# Shaping a nanobody against a Streptomyces EFG/EF2 domain protein

A tryptophan sits on a strand of the target, near a phenylalanine from a helix and a scattering of prolines and acidic side chains. This site belongs to a translation elongation factor EFG/EF2 domain-containing protein from Streptomyces, and the sequence may be just one domain of it. The binder is a 117-residue nanobody, numbered sequentially along its chain. Every structure and binding effect here is a model prediction, not an experimental finding.

Target: MTTAAEPFRFPPEPVRNVRIRHLCQTSCGGPFAIVTLDFEPLPDEEFAPVAFDWPVRDRQRNRDLSGRYHYPREWLPDDLAQALEEGVAQALRALPADIRPAAWCTVTEAVWHEVDSHERGFRQAGAMAVREALRRCGR

Starting nanobody: QLQLVESGGGLVQAGGSMRLSCAASGFDGPPQYGWHRQAPGKQRELVAKILARKTKYDDSVKGRFTISRDNTKNTVYLQMNSLKVEDTAVYYCAATVWEGGGFVRYWGQGTQVTVSS

Predicted complex (target, then binder):
């Protein structure tokens, strides 16, 4: 009789400061994406596989007194932020059946370049962050 | 010291509106927030919860109540519209955090909401 293995819950404990530097060196025209993500256990599995938080990021409230946007150091455009979230979510949904994602994903840093950043690069950076977080959990 | 302090309760006529606030302090990052209520002689029940940009509501309040948060002020709100007598209860702010290999829930002291007909 074979007992079914208990699925690995991702993340099983907080995985913090997952930093991805997804950039082409000079003369390639991108990608350019530098992101730092925390992955924490999600207390409410009805929001699985992932819920995203952007602390201090409120587009209307993050504008400084000069009218410029702020989020940690550099404001991230909506299309790039959405692409990052899509990349993380897609990577989590593509995990093997023995891994059950239920993640609270917090974006604590995002650096972009007005010319070299594009949606595909940020989507890739999101997927890379999931793979790095899994590696830190022994997977 | 972790602390949740509710405010904004009181007496209101049926059909009226009221906004509850909960100031959180001492938390190492934003928790999952919730509002619960306990009517006389009843068990405490969930009213609404919020994590990141996701919300869920009890069916009895859906469409009438709105939970929101302001992470820059470490504050969670419950906007209550179209209040009914059956909404009368002590309302509690809750915060859920990861501590030592598991989730722990913290509670405020509660604020009374009384809806008169």
């Amino acid at each position: 009789m074979t007992t079914a293995a208990e699925p690995f819950r991702f993340p099983p404990e907080p995985v913090r400061n997952v930093r991805i530097r997804h950039l082409c060196q000079t003369s390639c025209g991108g990608p350019f994406a530098i992101v730092t993500l925390d992955f924490e256990p999600l207390p409410d599995e009805e929001f699985a596989p992932v819920a995203f938080d952007w602390p201090v990021r409120d587009r209307q409230r993050n504008r400084d007194l000069s009218g410029r946007y702020h989020y940690p150091r550099e404001w991230l455009p909506d299309d790039l932020a959405q692409a990052l979230e899509e990349g993380v979510a897609q990577a989590l949904r593509a995990l093997p059946a023995d891994i059950r994602p239920a993640a609270w994903c917090t974006v604590t840093e995002a650096v972009w370049h007005e010319v070299d950043s594009h949606e595909r690069g940020f989507r890739q950076a999101g997927a890379m962050a999931v793979r790095e977080a899994l590696r830190r959990c022994g997977r | 010291q972790l602390q949740l302090v509710e405010s904004g309760g009181g007496l209101v006529q049926a059909g009226g509106s009221m906004r509850l606030s909960c100031a959180a302090s001492g938390f190492d990052g934003p928790p999952q927030y919730g509002w619960h209520r306990q009517a006389p002689g009843k068990q405490r029940e969930l009213v609404a919860k919020i994590l990141a940009r996701k919300t869920k509501y009890d069916d009895s309040v859906k469409g009438r109540f709105t939970i929101s948060r302001d992470n820059t002020k470490n504050t969670v709100y419950l906007q209550m519209n179209s209040l009914k007598v059956e909404d009368t209860a002590v309302y509690y702010c809750a915060a859920t955090v990861w501590e030592g290999g598991g989730f722990v829930r913290y509670w405020g002291q509660g604020t009374q909401v009384t809806v008169s007909s």

Changes are always to the binder. Each mutant is built on and compared with the current lead, the best design so far.

## Mutant 1

Problem: How would L51F, R53V and W98I change the binder's engagement with the target?

Solution: They greatly weaken predicted engagement and are dropped. In the current lead, CDR2's L51 rests against target L42, P43, F47 and W104, while R53 pairs with target E85. CDR3's W98 covers target E13, P14 and P41. The mutant cannot be placed reliably, so its contacts offer no explanation.

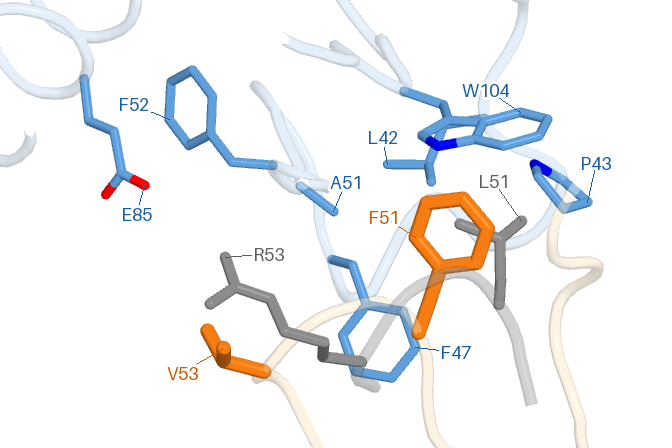
L51F and R53V near target F47, E85 and W104, with old side chains gray, new ones orange and target residues blue. In every panel, a dashed line is a polar contact in that particular model; the text goes by what most predictions agree on, which may be fewer bonds.

## Mutant 2

Problem: Would K49N and R53K, both in CDR2, make the binder better?

Solution: Probably not; it looks worse in the model, and neither is kept. Binder K49 forms salt bridges with target D44 and E46, whereas neutral asparagine only hydrogen-bonds to D44. Binder K53 merely grazes target F52 and E85. Weaker charge pairing is a plausible cause.

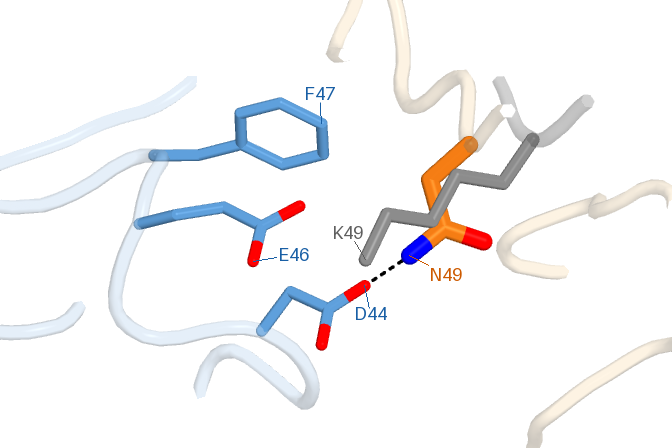
K49N beside target D44, E46 and F47.

## Mutant 3

Problem: Is K49D with W98R expected to be affinity-enhancing or affinity-reducing?

Solution: It is expected to be strongly reducing, and the current lead stays. No dependable bound structure emerges. Aspartate at binder position 49 could repel target D44 and E46, the lysine's former partners, but this mutant cannot separate that from replacing the tryptophan.

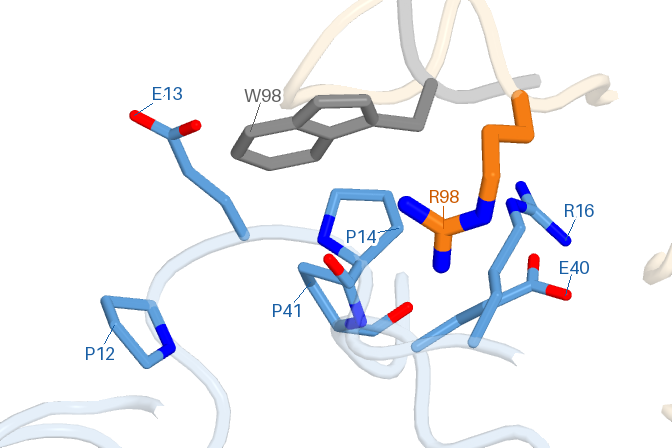
W98R laid onto the earlier design's pose, near target E13, P14 and P41.

## Mutant 4

Problem: Does R53K alone confer improved recognition of the target?

Solution: No; predicted recognition is essentially unaffected, and arginine stays. Lysine loses the salt bridge to target E85 and sits near the like charge of target R73, at little apparent cost. That points to K49N as the likelier liability in mutant 2.

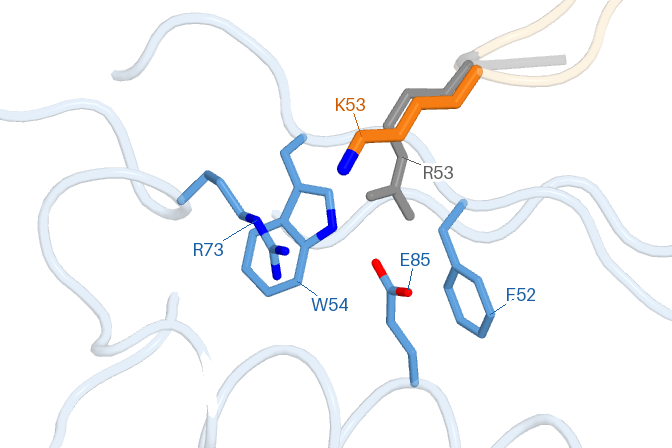
R53K among target F52, W54, R73 and E85.

## Mutant 5

Problem: Does K56R, in CDR2, reduce the binder's affinity for the target?

Solution: No, predicted affinity seems to increase, and this becomes the current lead. Arginine keeps the lysine's packing against target E46 and F47 and adds a salt bridge to E46. Its longer reach and broad charged tip probably suit this acidic helix.

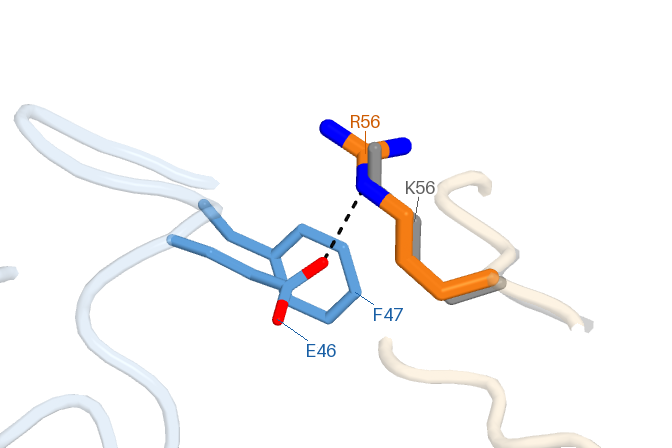
K56R beside target E46 and F47.

## Mutant 6

Problem: What is the binding outcome of P31A, Q32M and L51A?

Solution: Improved binding is predicted, and all three carry forward. In CDR1, position 31 still just brushes target W104. Binder M32 gives up glutamine's hydrogen bond to target D44 but lies against P43, D44 and F47. The smaller binder A51 keeps target F47 and W104 while releasing L42 and P43.

Elsewhere, binder K54 gains a hydrogen bond to the target F47 backbone, and framework R69 loses its salt bridge to target D53. Nonpolar bulk may be better distributed this way, though no change is isolated.

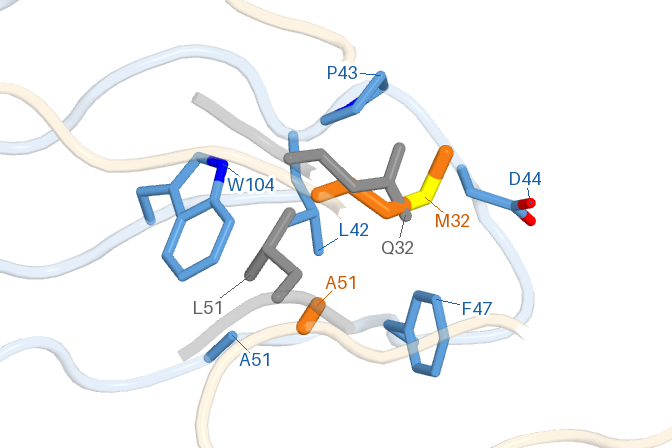
L51A and Q32M near target P43, D44, F47 and W104.

## Mutant 7

Problem: How would K54D and F103Y change engagement with the target?

Solution: They weaken modelled engagement and are discarded. In CDR2, D54 still touches target F47 but loses lysine's hydrogen bonds to the F47 and V50 backbone. In CDR3, Y103 keeps its packing along target P41, L42 and P43 and adds backbone hydrogen bonds. Aspartate cannot donate to backbone carbonyls, a loss that may outweigh those gains.

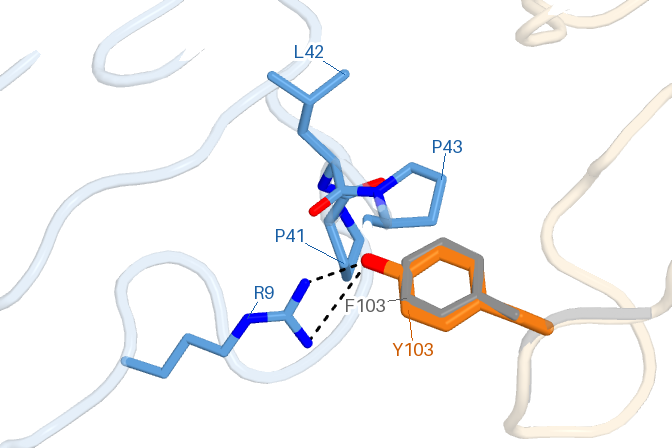
F103Y beside target P41, L42 and P43.

## Mutant 8

Problem: Would A31Q, A52L and R56N make the binder better?

Solution: Probably not; the prediction is far worse, so none is kept. The mutant finds no trustworthy placement. Both binder alanines lie by target W104, where larger groups may crowd, and asparagine lacks the charge and reach that binder R56 offers target E46.

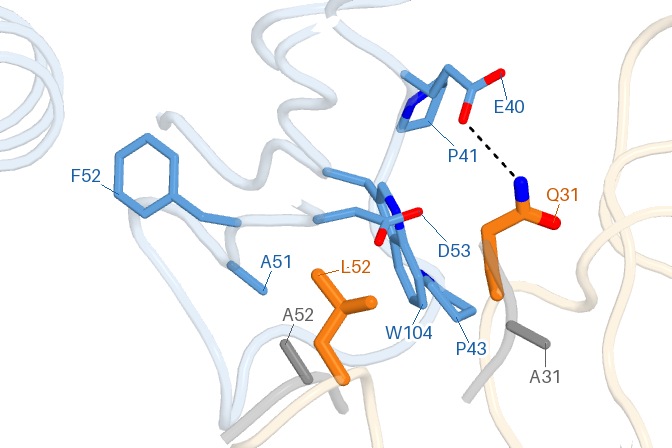
A52L and A31Q near target P43, F52, D53 and W104.

## Mutant 9

Problem: Is P30R with W98V expected to enhance or reduce affinity?

Solution: It is expected to reduce it sharply, and the current lead stands. CDR1's P30 rests on target E40 and W104; arginine there forms salt bridges to E40 and D53 and a hydrogen bond to T106. Binder V98, however, keeps only target P41, losing E13 and P14. Lost coverage, or lost proline rigidity, may outweigh the new polar contacts.

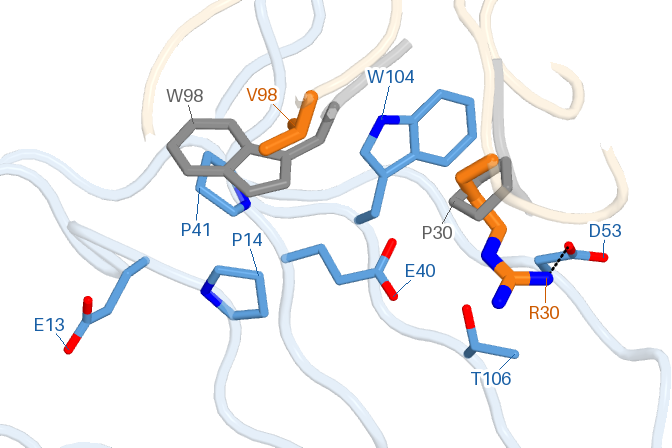
P30R and W98V near target E13, P14, E40, P41 and D53.

## Mutant 10

Problem: Do P30I and T55V confer improved recognition?

Solution: No; computed recognition is about the same, and neither is adopted. Binder I30 leaves target E40 and only skims W104, while CDR2 position 55 remains marginal to target F47. Binder A31 settles against target P43 and W104 as binder A51 and A52 lose their hold on W104, so the shifts may cancel.

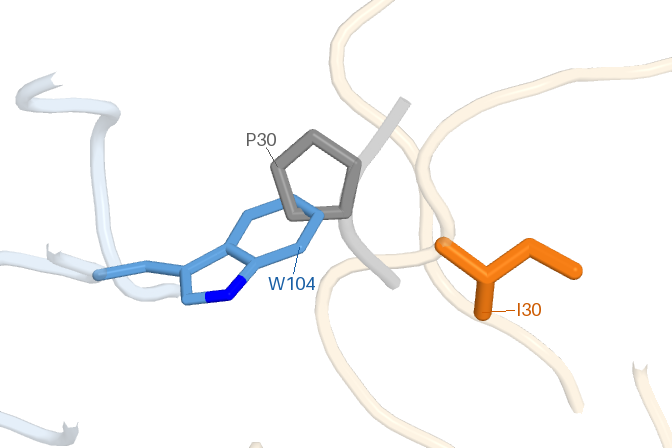
P30I near target W104, with the old binder laid onto the new pose.

## Mutant 11

Problem: Do M32R, A51L and R56K reduce affinity?

Solution: Yes, predicted affinity seems to fall steeply, and all are rejected. Binder R32 gains a salt bridge to target D44 but loses F47. Binder L51 regains target L42 and P43, while binder K56 hardly reaches target E46. Undoing the helpful K56R and loosening contact around target F47 probably both contribute.

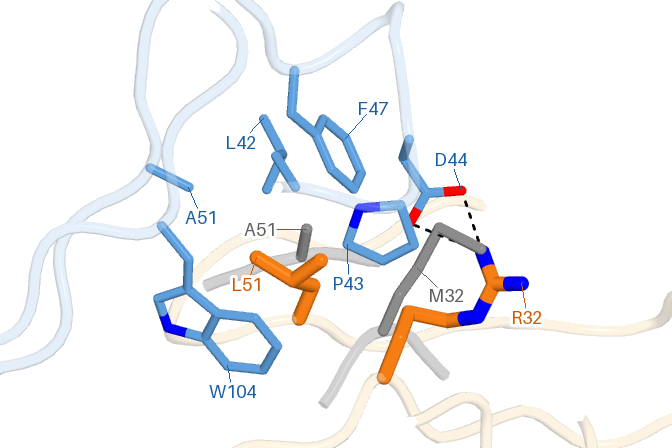
A51L and M32R near target L42, P43, D44, F47 and W104.

## Mutant 12

Problem: What is the binding outcome of D28T, A51V and R53G?

Solution: Severely impaired binding is predicted, and the current lead remains. CDR1 position 28 makes no lasting contact either way. Binder V51 still meets target F47 and W104, but binder M32, K54 and R56 lose contacts with target F47 or E46. Glycine removes the salt bridge to target E85, which mutant 4 suggests is dispensable. Crowding by branched valine or a floppier CDR2 seems the likelier cause.

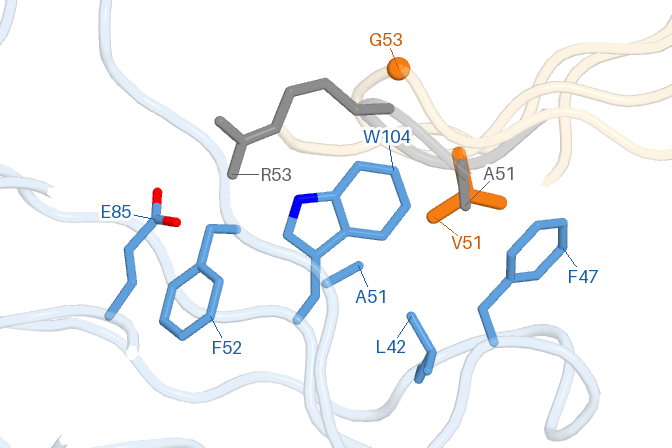
A51V and R53G near target F47, E85 and W104.

## Mutant 13

Problem: How would M32L and A52G change engagement?

Solution: They strengthen predicted engagement, and this mutant becomes the current lead. Binder L32 keeps methionine's contacts with target P43, D44 and F47. Binder G52 only brushes target F52 and W104, where alanine presses against W104. The contacts do not explain the gain; leucine may fit more snugly, or glycine may relax the loop.

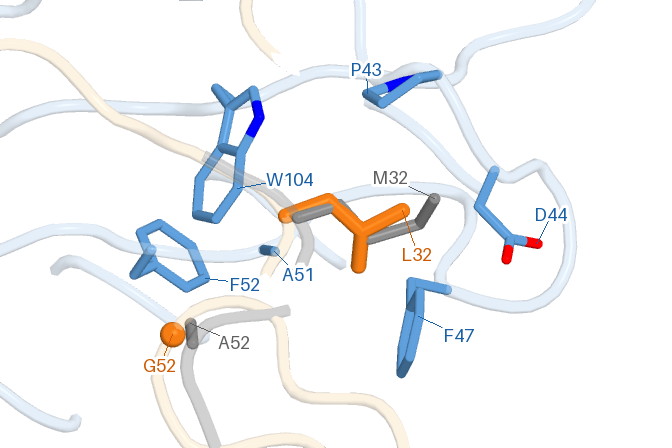
M32L and A52G near target P43, D44, F47, F52 and W104.

## Mutant 14

Problem: Would P30Q, R53Y and W98Q make the binder better?

Solution: Probably not; it looks much worse in the model and is set aside. Binder Q30 leaves target E40 but hydrogen-bonds to D53 and T106. Binder Y53 trades the salt bridge with target E85 for packing against W54. Binder Q98 retains only target P41, echoing mutant 9 and suggesting that uncovering E13 and P14 is costly.

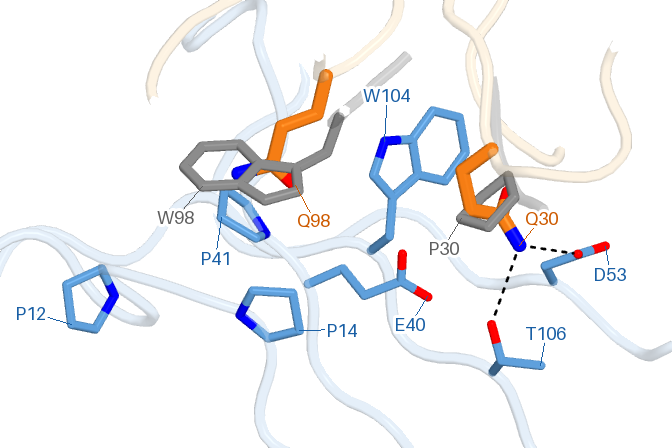
P30Q and W98Q near target P14, P41, D53, W104 and T106.

## Mutant 15

Problem: Are K49M, G52Y and W98M expected to enhance or reduce affinity?

Solution: They are expected to reduce it greatly, and none carries forward. Binder M49 still touches target F47 but forfeits the salt bridges to D44 and E46. Binder M98 holds only target P41. Binder Y52 gains packing against target F52 and W54, which apparently does not compensate.

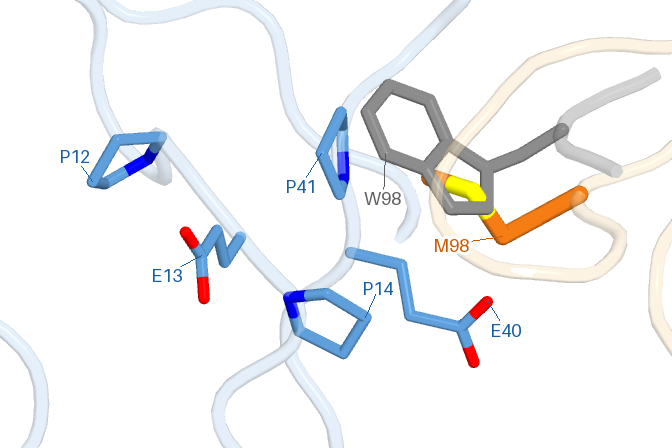
W98M beside target E13, P14 and P41.

## Mutant 16

Problem: Do P30V, G52V and K54I confer improved recognition?

Solution: No, predicted recognition worsens drastically, and the current lead is retained. Without a reliable complex, explanations are tentative. Isoleucine cannot reproduce binder K54's hydrogen bonds to the backbone of target F47 and V50, and valine at binder position 52 may strain the loop.

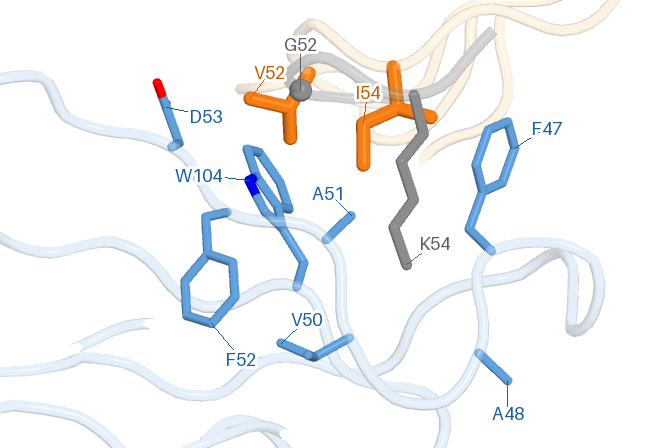
K54I and G52V near target F47, V50, F52 and W104.

## Mutant 17

Problem: Do A31I and W98R reduce affinity?

Solution: No, modelled affinity seems steady, and neither is adopted. Binder I31, like alanine, only grazes target W104. Binder R98 keeps target P14 and P41 covered and forms a salt bridge with E13. Its long side chain and flat tip apparently stand in for tryptophan, making K49D the likelier culprit in mutant 3.

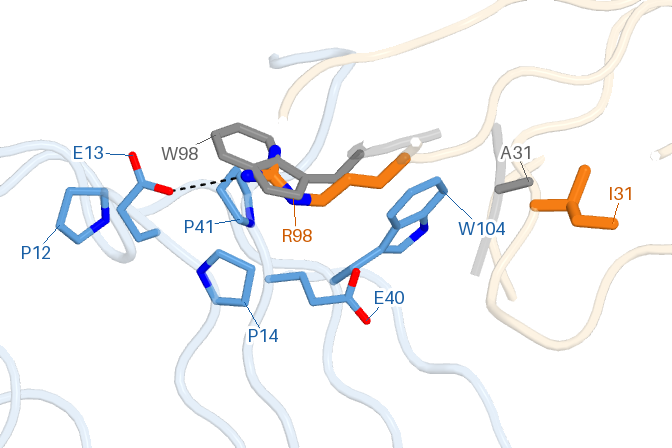
W98R and A31I near target E13, P14, P41 and W104.

## The resulting design

The best design is mutant 13, carrying P31A, Q32L, L51A, A52G and K56R relative to the start. It is predicted to bind far better than the starting nanobody, with a confidently modelled interface.

Final nanobody: QLQLVESGGGLVQAGGSMRLSCAASGFDGPALYGWHRQAPGKQRELVAKIAGRKTRYDDSVKGRFTISRDNTKNTVYLQMNSLKVEDTAVYYCAATVWEGGGFVRYWGQGTQVTVSS

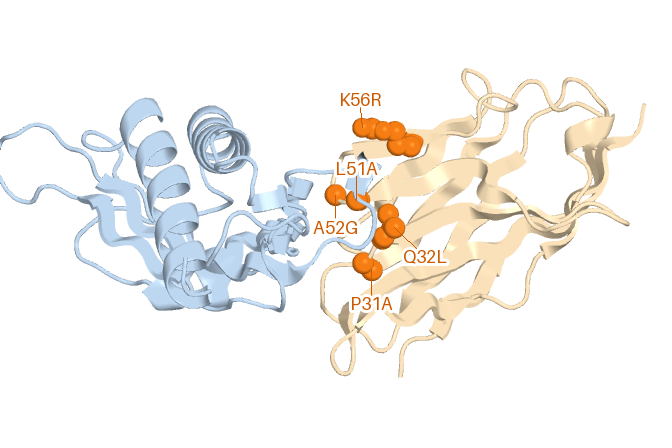
The final complex, with the target pale blue, the binder pale orange and side chains that differ from the start as orange spheres.

## What this target wants

The predictions favor positive CDR2 side chains around the target's acidic loop and helix. Binder K49 pairs with target D44 and E46, binder R56 with E46, and binder K54 bonds to the target backbone at F47 and V50. K56R is the only improvement isolated by a single change. Binder position 53 accepts arginine or lysine.

Around target F47 and W104, they favor leucine at binder position 32 with small residues at 51 and 52, although these arrive in combinations. Binder P30 also rests on target W104, with isoleucine tolerated there. In CDR3, F103 lies along target P41 to P43, and position 98 appears to need a side chain spanning target E13, P14 and P41, as tryptophan and arginine do.

Judging from combined changes, the predictions disfavor removing the positive charge at binder positions 49, 54 or 56, enlarging 51 or 52, and putting smaller side chains at 98. Extra hydrogen bonds or salt bridges elsewhere do not reliably make up for those losses.